# A nanobody against MntR, edit by edit

The starting design was a nanobody set against helices and a loop of MntR, a bacterial transcriptional regulator.

Target sequence: MNYISPNLEDYLEIIDRLISNGKPATVSAIARMMGISRPSVTQMVAKMIEFELVEHVPYGDVRLTETGREIARKVAERHRLLAQFLRDILGVPPETADMEACELEHSIGADTTARLAAFVQFVGASDSPPEWLERFWKYLETSEMPEFCKECKRLREMENTDG

Starting nanobody: DVQLQESGGGLVQAGGSLRLSCAASGSFLDFFVVGWWRQAPGKEREFVARIISGRFISLADSVKGRFTISIDSAENTLALQMNRLKPEDTAVYYCFAFSDTDYWGQGTQVTVSS

Predicted structure:
Amino acid sequence: MNYISPNLEDYLEIIDRLISNGKPATVSAIARMMGISRPSVTQMVAKMIEFELVEHVPYGDVRLTETGREIARKVAERHRLLAQFLRDILGVPPETADMEACELEHSIGADTTARLAAFVQFVGASDSPPEWLERFWKYLETSEMPEFCKECKRLREMENTDG
Amino acid sequence: DVQLQESGGGLVQAGGSLRLSCAASGSFLDFFVVGWWRQAPGKEREFVARIISGRFISLADSVKGRFTISIDSAENTLALQMNRLKPEDTAVYYCFAFSDTDYWGQGTQVTVSS
């Protein structure tokens, strides 16, 4: 199918990660972390400067602007929430969940990604998992579909057997 | 490929208003940057307004307080509301989108008469 090249948000996240870890965000460092050519990184940095998302600092480093930092943090949060969905809701092993969360963000549209992130946030707003989620985990374990409304089923059966 | 189609341009008297619209073959929410640039005769294309990540709005100083940019998700259109138009706003206005490369519309003429 189609491959997806790194988008501008990926660059912002990588730059934020380098800076947050006390490392310089150079073209070389970005290229190494993203596995792409230095000319490609140079072209994208120029676009990010044009959009006022990054700026050059002395000795060839880049720095995030306020807007660039806000976007980078938003991207990182969405990645974390998607990885959490895969890991904590679907039970995907942690290493796989982190890798596939990144691929999900590249493979699905921005609106779908936002809805998935919102779902994880909504489910996680309570201190305990919802009952339907506990039933889902049981189904995953046993392959047996739970009975959702035994009383409703029983009442309908009583109505159908008159006569 | 992505197709961008502008509409809403025309002739208007100074002080008047126009609303430009841009339709896209793909969702505007899938583009990292969307916006409007303009080019007056004999001048270079210049930035007017943009939305980054569907949320972060920037406007050129020359249009702040007069122009508003928005995305209508239901209609999948990018709009530029232009109020209190001046003769200096006369230009061809281009819809712009960016994800991995630049996409430009064909442009729509806005002419503001004195």
């Amino acid at each position: 199918m189609n491959y997806i090249s790194p988008n501008l948000e990926d660059y912002l996240e990588i730059i934020d990660r380098l800076i947050s870890n006390g490392k310089p965000a150079t073209v070389s460092a970005i290229a190494r972390m993203m596995g792409i050519s230095r000319p490609s990184v140079t072209q994208m940095v120029a676009k990010m400067i044009e959009f006022e998302l990054v700026e050059h600092v002395p000795y060839g480093d880049v720095r995030l602007t306020e807007t660039g930092r806000e976007i980078a943090r938003k991207v990182a949060e969405r990645h974390r929430l998607l990885a959490q969905f895969l890991r904590d809701i679907l039970g995907v092993p942690p290493e796989t969940a982190d890798m596939e969360a990144c691929e999900l963000e590249h493979s699905i549209g921005a609106d779908t990604t936002a809805r998935l992130a919102a779902f994880v946030q909504f489910v996680g707003a309570s201190d305990s998992p919802p009952e339907w989620l506990e039933r889902f985990w049981k189904y995953l374990e046993t392959s047996e579909m739970p009975e959702f409304c035994k009383e409703c089923k029983r009442l309908r059966e009583m109505e159908n057997t008159d006569g | 490929d992505v197709q961008l189609q502008e509409s809403g341009g025309g002739l208007v008297q100074a002080g008047g208003s126009l609303r430009l619209s841009c339709a896209a073959s793909g969702s505007f929410l899938d583009f990292f940057v969307v916006g409007w640039w303009r080019q007056a005769p004999g001048k270079e294309r210049e930035f007017v307004a943009r939305i980054i990540s569907g949320r972060f709005i920037s406007l050129a100083d020359s249009v702040k307080g007069r122009f508003t940019i928005s995305i209508d998700s239901a209609e999948n259109t990018l709009a530029l509301q232009m109020n209190r138009l001046k003769p200096e706003d006369t230009a061809v206005y281009y819809c712009f989108a960016f994800s991995d490369t630049d996409y430009w519309g064909q442009g729509t003429q806005v002419t503001v008469s004195s």

Residues are numbered sequentially along each chain, not by an antibody scheme. All structures and effects here came from computational prediction, and none has been confirmed by experiment.

The nanobody's F32, in CDR1, lay against target L8, E9, L53 and I71. Its V33, R50, F96 and F98 gathered around target F51, with F98 also reaching L8, M44 and K47. In CDR2, I52 rested on target L53, F56 covered T67, E70 and I71, S53 hydrogen-bonded to E9, and R55 sat near K74. Salt bridges joined binder R50 to target E52 and binder D102 to target K47.

Every edit was made to the nanobody, and each mutant was compared with the current lead, the best design up to that point.

## The binding loops and their margins

The first mutant combined F31L in CDR1 with I57T in CDR2, and predicted affinity was essentially unchanged. Neither position made steady contact with MntR before or after, which probably explains why smaller side chains mattered so little.

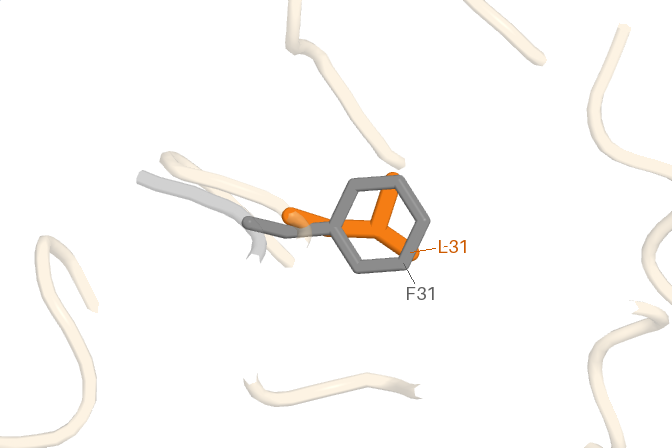
Binder F31L, with the old side chain in gray and the new one in orange; target residues, blue in these close-ups, are too distant to appear here. Each close-up shows one of several predicted models, with close polar atoms joined by dashes; the description keeps to bonds found in a majority of the models.

With F56Y in CDR2 and F98L in CDR3, predicted affinity fell sharply. The mutant had no reliable placement on MntR, so its contacts could not be read. Tyrosine kept the ring that had covered target T67, E70 and I71, whereas leucine removed the one beside target F51. That made F98L the likelier cause, though the pair could not prove it.

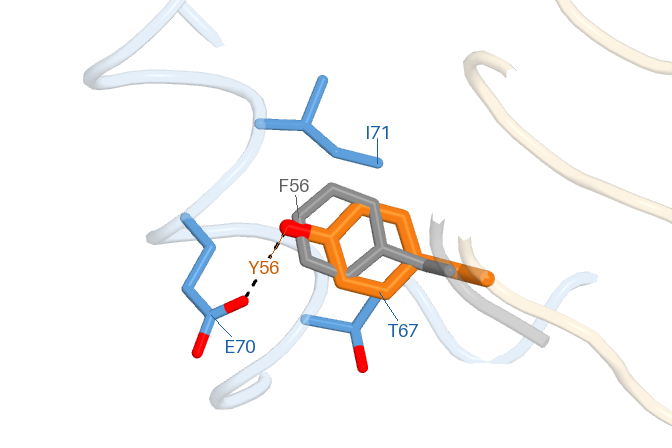
Binder F56Y beside target T67, E70 and I71.

Pairing V33M in CDR1 with F56L also brought a large decrease in predicted affinity, and the binding pose became uncertain. The longer methionine may have crowded target F51, where valine had fitted. Leucine may also have covered the target's T67, E70 and I71 less well than a flat ring.

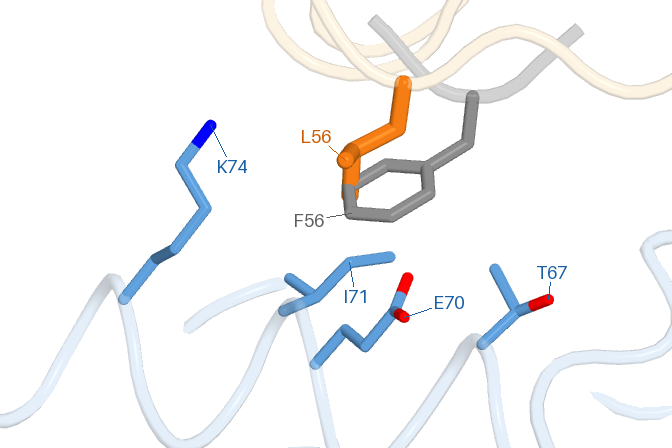
Binder F56L with target T67, E70, I71 and K74.

Predicted affinity dropped steeply for R50V with I52Y, both in CDR2. Binder R50 had packed on target F51, hydrogen-bonded to its backbone and paired with E52, and valine could supply neither polar interaction. Tyrosine meanwhile added bulk where isoleucine had met target L53. No dependable pose emerged to show which mattered more.

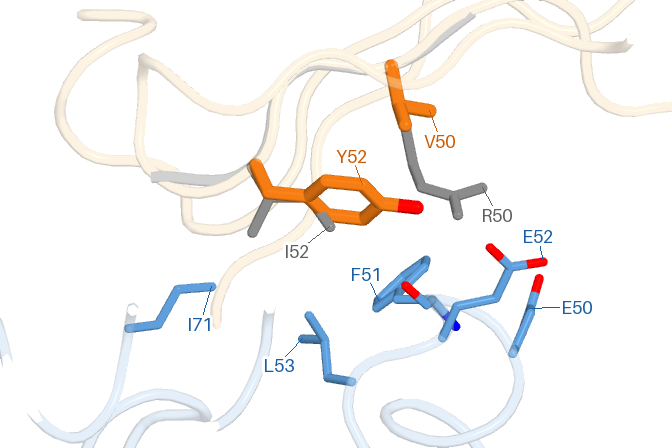
Binder I52Y and R50V, overlaid on the earlier design's pose, with target E50, F51, E52, L53 and I71.

I57T returned alongside T101Q in CDR3, and predicted affinity held about level. Old and new side chains alike lacked lasting contact with the target. Lying in a binding loop did not by itself make a residue part of the interface.

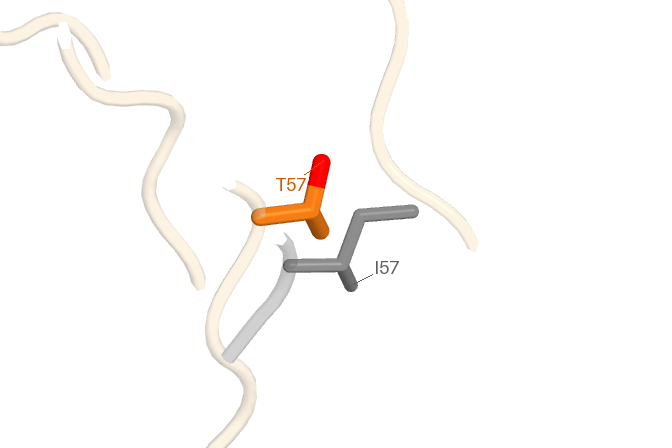
Binder I57T, with no target residue near enough to be drawn.

## The aromatic contacts at binder positions 56 and 98

When F56Y was combined with F98M, predicted affinity decreased. Binder Y56 retained the phenylalanine's contacts with target T67, E70 and I71. M98 still touched target L8 and F51 but no longer reached M44 or K47, suggesting that a flexible chain filled this broad patch less well than a ring.

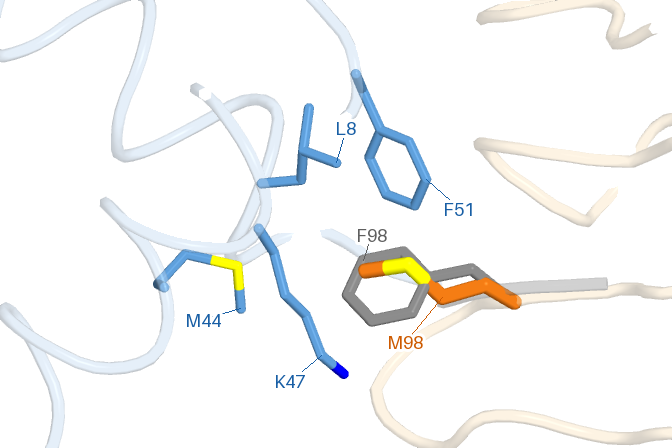
Binder F98M among target L8, M44, K47 and F51.

The mutant carrying S53I and F98Y showed a fall in predicted affinity. Binder I53 exchanged the serine's hydrogen bond to target E9 for packing against I71 and K74. Y98 held on to target L8, K47 and F51 but lost M44. A branched, greasy side chain may have suited the charged surroundings of position 53 poorly, but either edit could have been responsible.

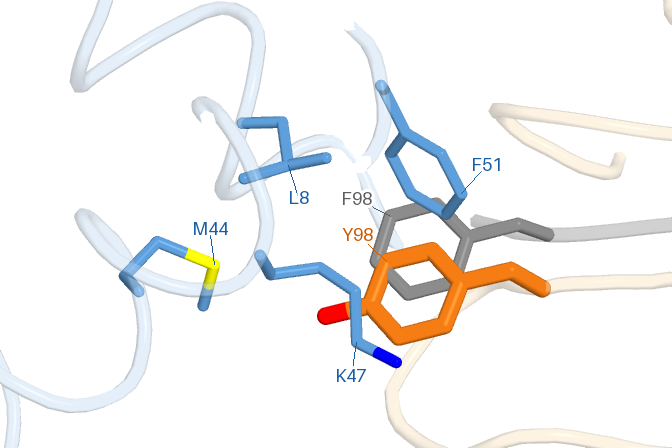
Binder F98Y with target L8, M44, K47 and F51.

F56Y together with F98Y increased predicted affinity, and this mutant became the current lead. Binder Y56 covered target T67, E70 and I71 as before, while Y98 lay on L8, K47 and F51. Elsewhere, binder R50 gained a hydrogen bond to the backbone of target E50, and binder S53 lost its bond to E9.

Tyrosine keeps a ring for packing and adds a hydroxyl, which plausibly suited patches bordered by charged residues. The comparisons were informative too. With Y56 present, leucine, methionine and tyrosine at 98 gave progressively better predictions, pointing to a preference for a ring. And since neither the M44 contact nor the E9 bond survived here, their loss alone was unlikely to explain the S53I mutant's decline.

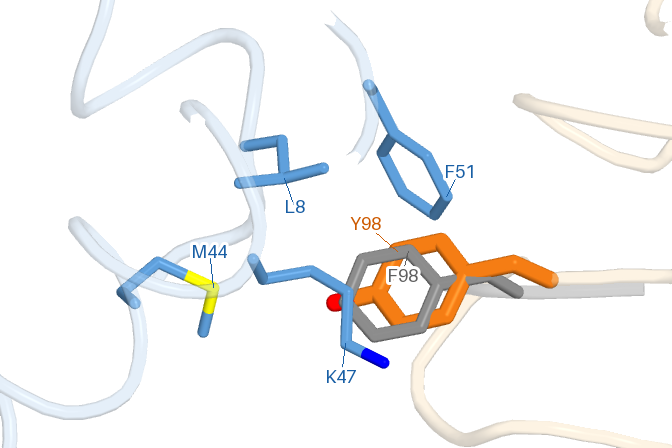
Binder F98Y next to target L8, M44, K47 and F51.

## The hydrophobic surface around target L8, F51 and L53

On the two-tyrosine lead, F32Y with Y56N caused a large fall in predicted affinity. No convincing pose remained. Binder F32 had sat among target L8, E9, L53 and I71, a mostly nonpolar setting that may have had no room for a hydroxyl. Asparagine also removed the ring from the target's T67, E70 and I71 patch.

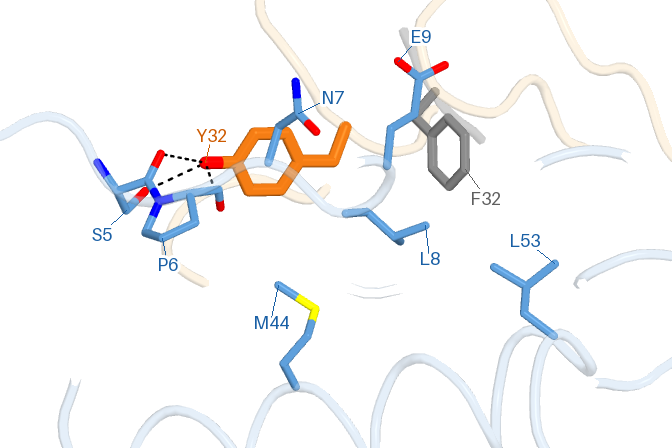
Binder F32Y with nearby target residues, including L8, E9, M44 and L53.

Predicted affinity decreased with F32L and the reversion Y98F. The nanobody shifted, and its L32 touched only target N7 and L8, leaving E9, L53 and I71. Binder F98 met target M44, K47 and F51, while Y56 slid from T67 toward K74. Binder R50 lost its bond to the target E50 backbone, and R55 moved from target K74 to another positive residue, R78. The ring at 32 may have helped hold the pose, although the reversion could also have contributed.

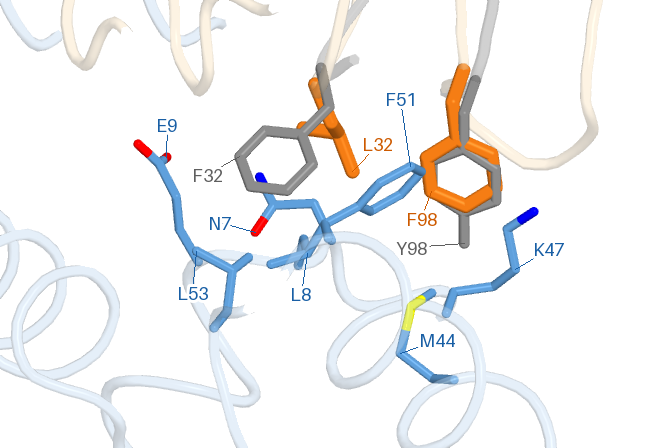
Binder F32L and Y98F with target N7, L8, E9, M44, K47, F51 and L53.

Combining F32L with I52E made predicted affinity fall much further below the lead, and the nanobody could no longer be placed with confidence. Besides losing the ring at 32, it now had a charge where isoleucine had packed on target L53. Burying a carboxylate against leucine is generally costly, because nothing replaces the water it gives up.

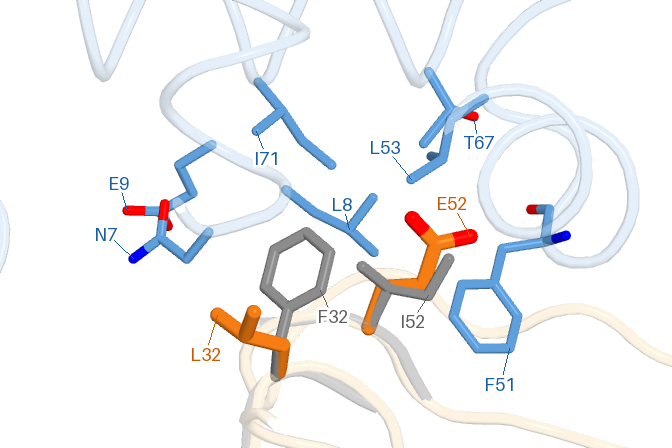
Binder I52E and F32L, superimposed on the earlier design's pose, with target residues including L8, F51, L53 and I71.

V33E with Y98D likewise produced a steep decrease in predicted affinity and left the pose unresolved. Both original side chains had touched target F51, and both replacements were acidic. Target K47 offered a possible partner for the aspartate, but that probably could not repay the loss of nonpolar packing.

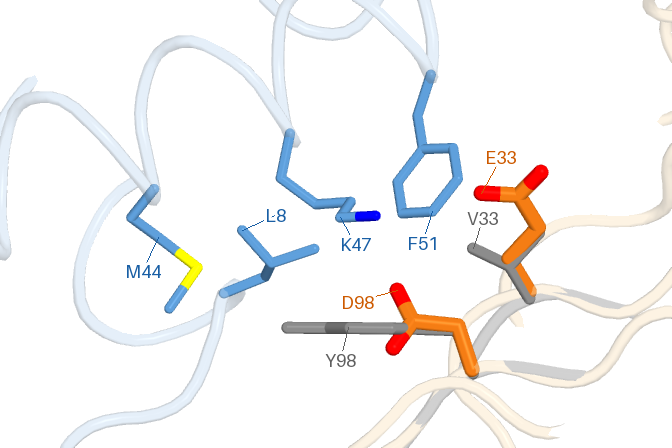
Binder Y98D and V33E, laid onto the earlier design's pose, with target L8, M44, K47 and F51.

## CDR2 and its neighbors across the interface

For I52V with Y56K, predicted affinity fell heavily. A pose persisted, but the shorter V52 only grazed target F51, L53 and I71. Binder K56 kept target T67 and lost E70 and I71, forming no salt bridge despite the nearby glutamate. Binder S53 picked up a contact with target I71, which apparently did not make up for thinner packing at both edited sites.

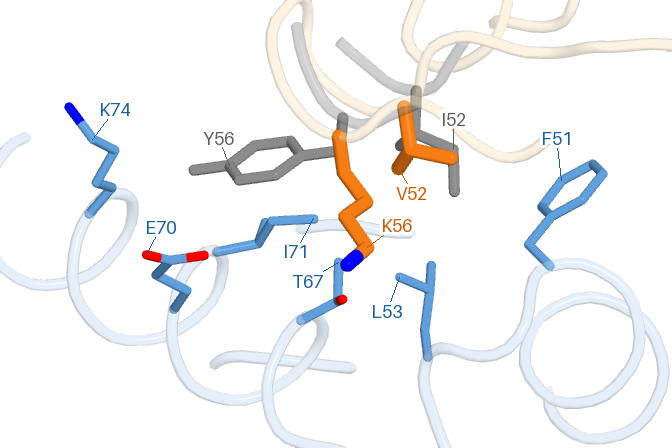
Binder Y56K and I52V with target F51, L53, T67, E70, I71 and K74.

Predicted affinity rose with V33A and R55E, and both edits were carried forward into a new lead. Binder R55 had placed a positive charge near target K74, and E55 turned that likely repulsion into a salt bridge. The smaller A33 still touched target F51, and binder F32 now reached that ring too, while binder R50 lost its bond to the target E50 backbone. Charge reversal offered the clearest explanation, but closer fitting around F51 may have helped, and neither edit was tested alone.

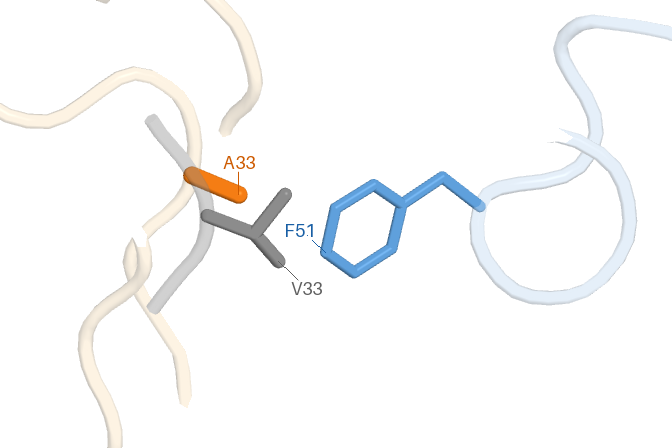
Binder V33A beside target F51.

Y56T with F96T in CDR3 led to a decrease in predicted affinity. In the current lead, binder Y56 packed on target T67, E70 and I71 and also hydrogen-bonded to K74, whereas threonine reached only T67. At 96, threonine lost the phenylalanine's contact with target F51. Both replacements seemed too short to span the gaps the rings had filled.

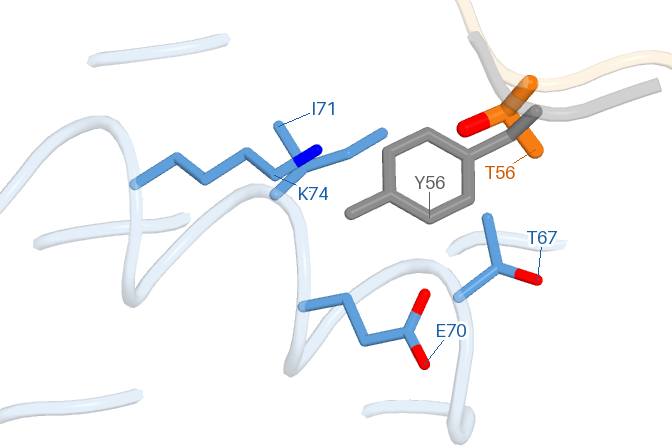
Binder Y56T with target T67, E70, I71 and K74.

S53K and S58K, both in CDR2, left predicted affinity about the same, so the lead was kept. The serines had scarcely met the target. Binder K53 formed a salt bridge with target E9 but approached the positive R78, while K58 packed against and paired with target E52. Binder R50 also regained its bond to the target F51 backbone. Repulsion and the cost of stripping water from charges may have offset these gains, though the contacts did not settle it.

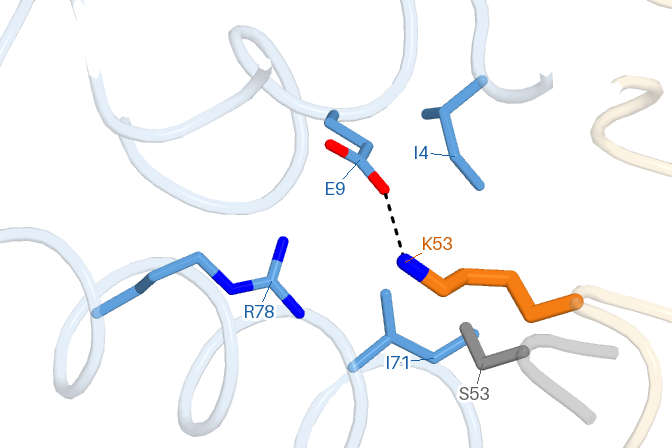
Binder S53K with target I4, E9, I71 and R78.

## What MntR wants from a binder

The best design overall carried V33A, R55E, F56Y and F98Y. Its predicted affinity was far above that of the start, and its interface was modelled with moderate confidence.

Final nanobody: DVQLQESGGGLVQAGGSLRLSCAASGSFLDFFAVGWWRQAPGKEREFVARIISGEYISLADSVKGRFTISIDSAENTLALQMNRLKPEDTAVYYCFAYSDTDYWGQGTQVTVSS

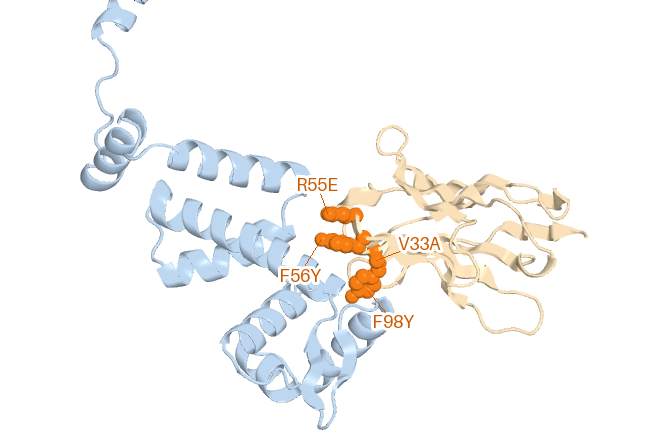
The final complex, with MntR in pale blue, the nanobody in pale orange and side chains that differ from the start as orange spheres.

The predictions favor a nonpolar core around target F51 and L53: phenylalanine at binder 32 and 96, isoleucine at 52 and a small residue such as alanine at 33. They favor rings at 56 and 98, with tyrosines the best pair tried, one covering target T67, E70 and I71 and the other K47 and F51.

Around that core, they favor complementary charges, with binder E55 facing target K74 and R50 facing target E52. Binder D102 also paired with target K47, but was never varied. Edits at binder 31, 57 and 101 made little difference, as did extra lysines at 53 and 58.

Because edits came in pairs, these preferences remain inferences. The predictions argue against placing acids on the target's nonpolar core, replacing the contacting rings with nonaromatic side chains, adding bulk at binder 33 or 52, and setting a positive charge against target K74.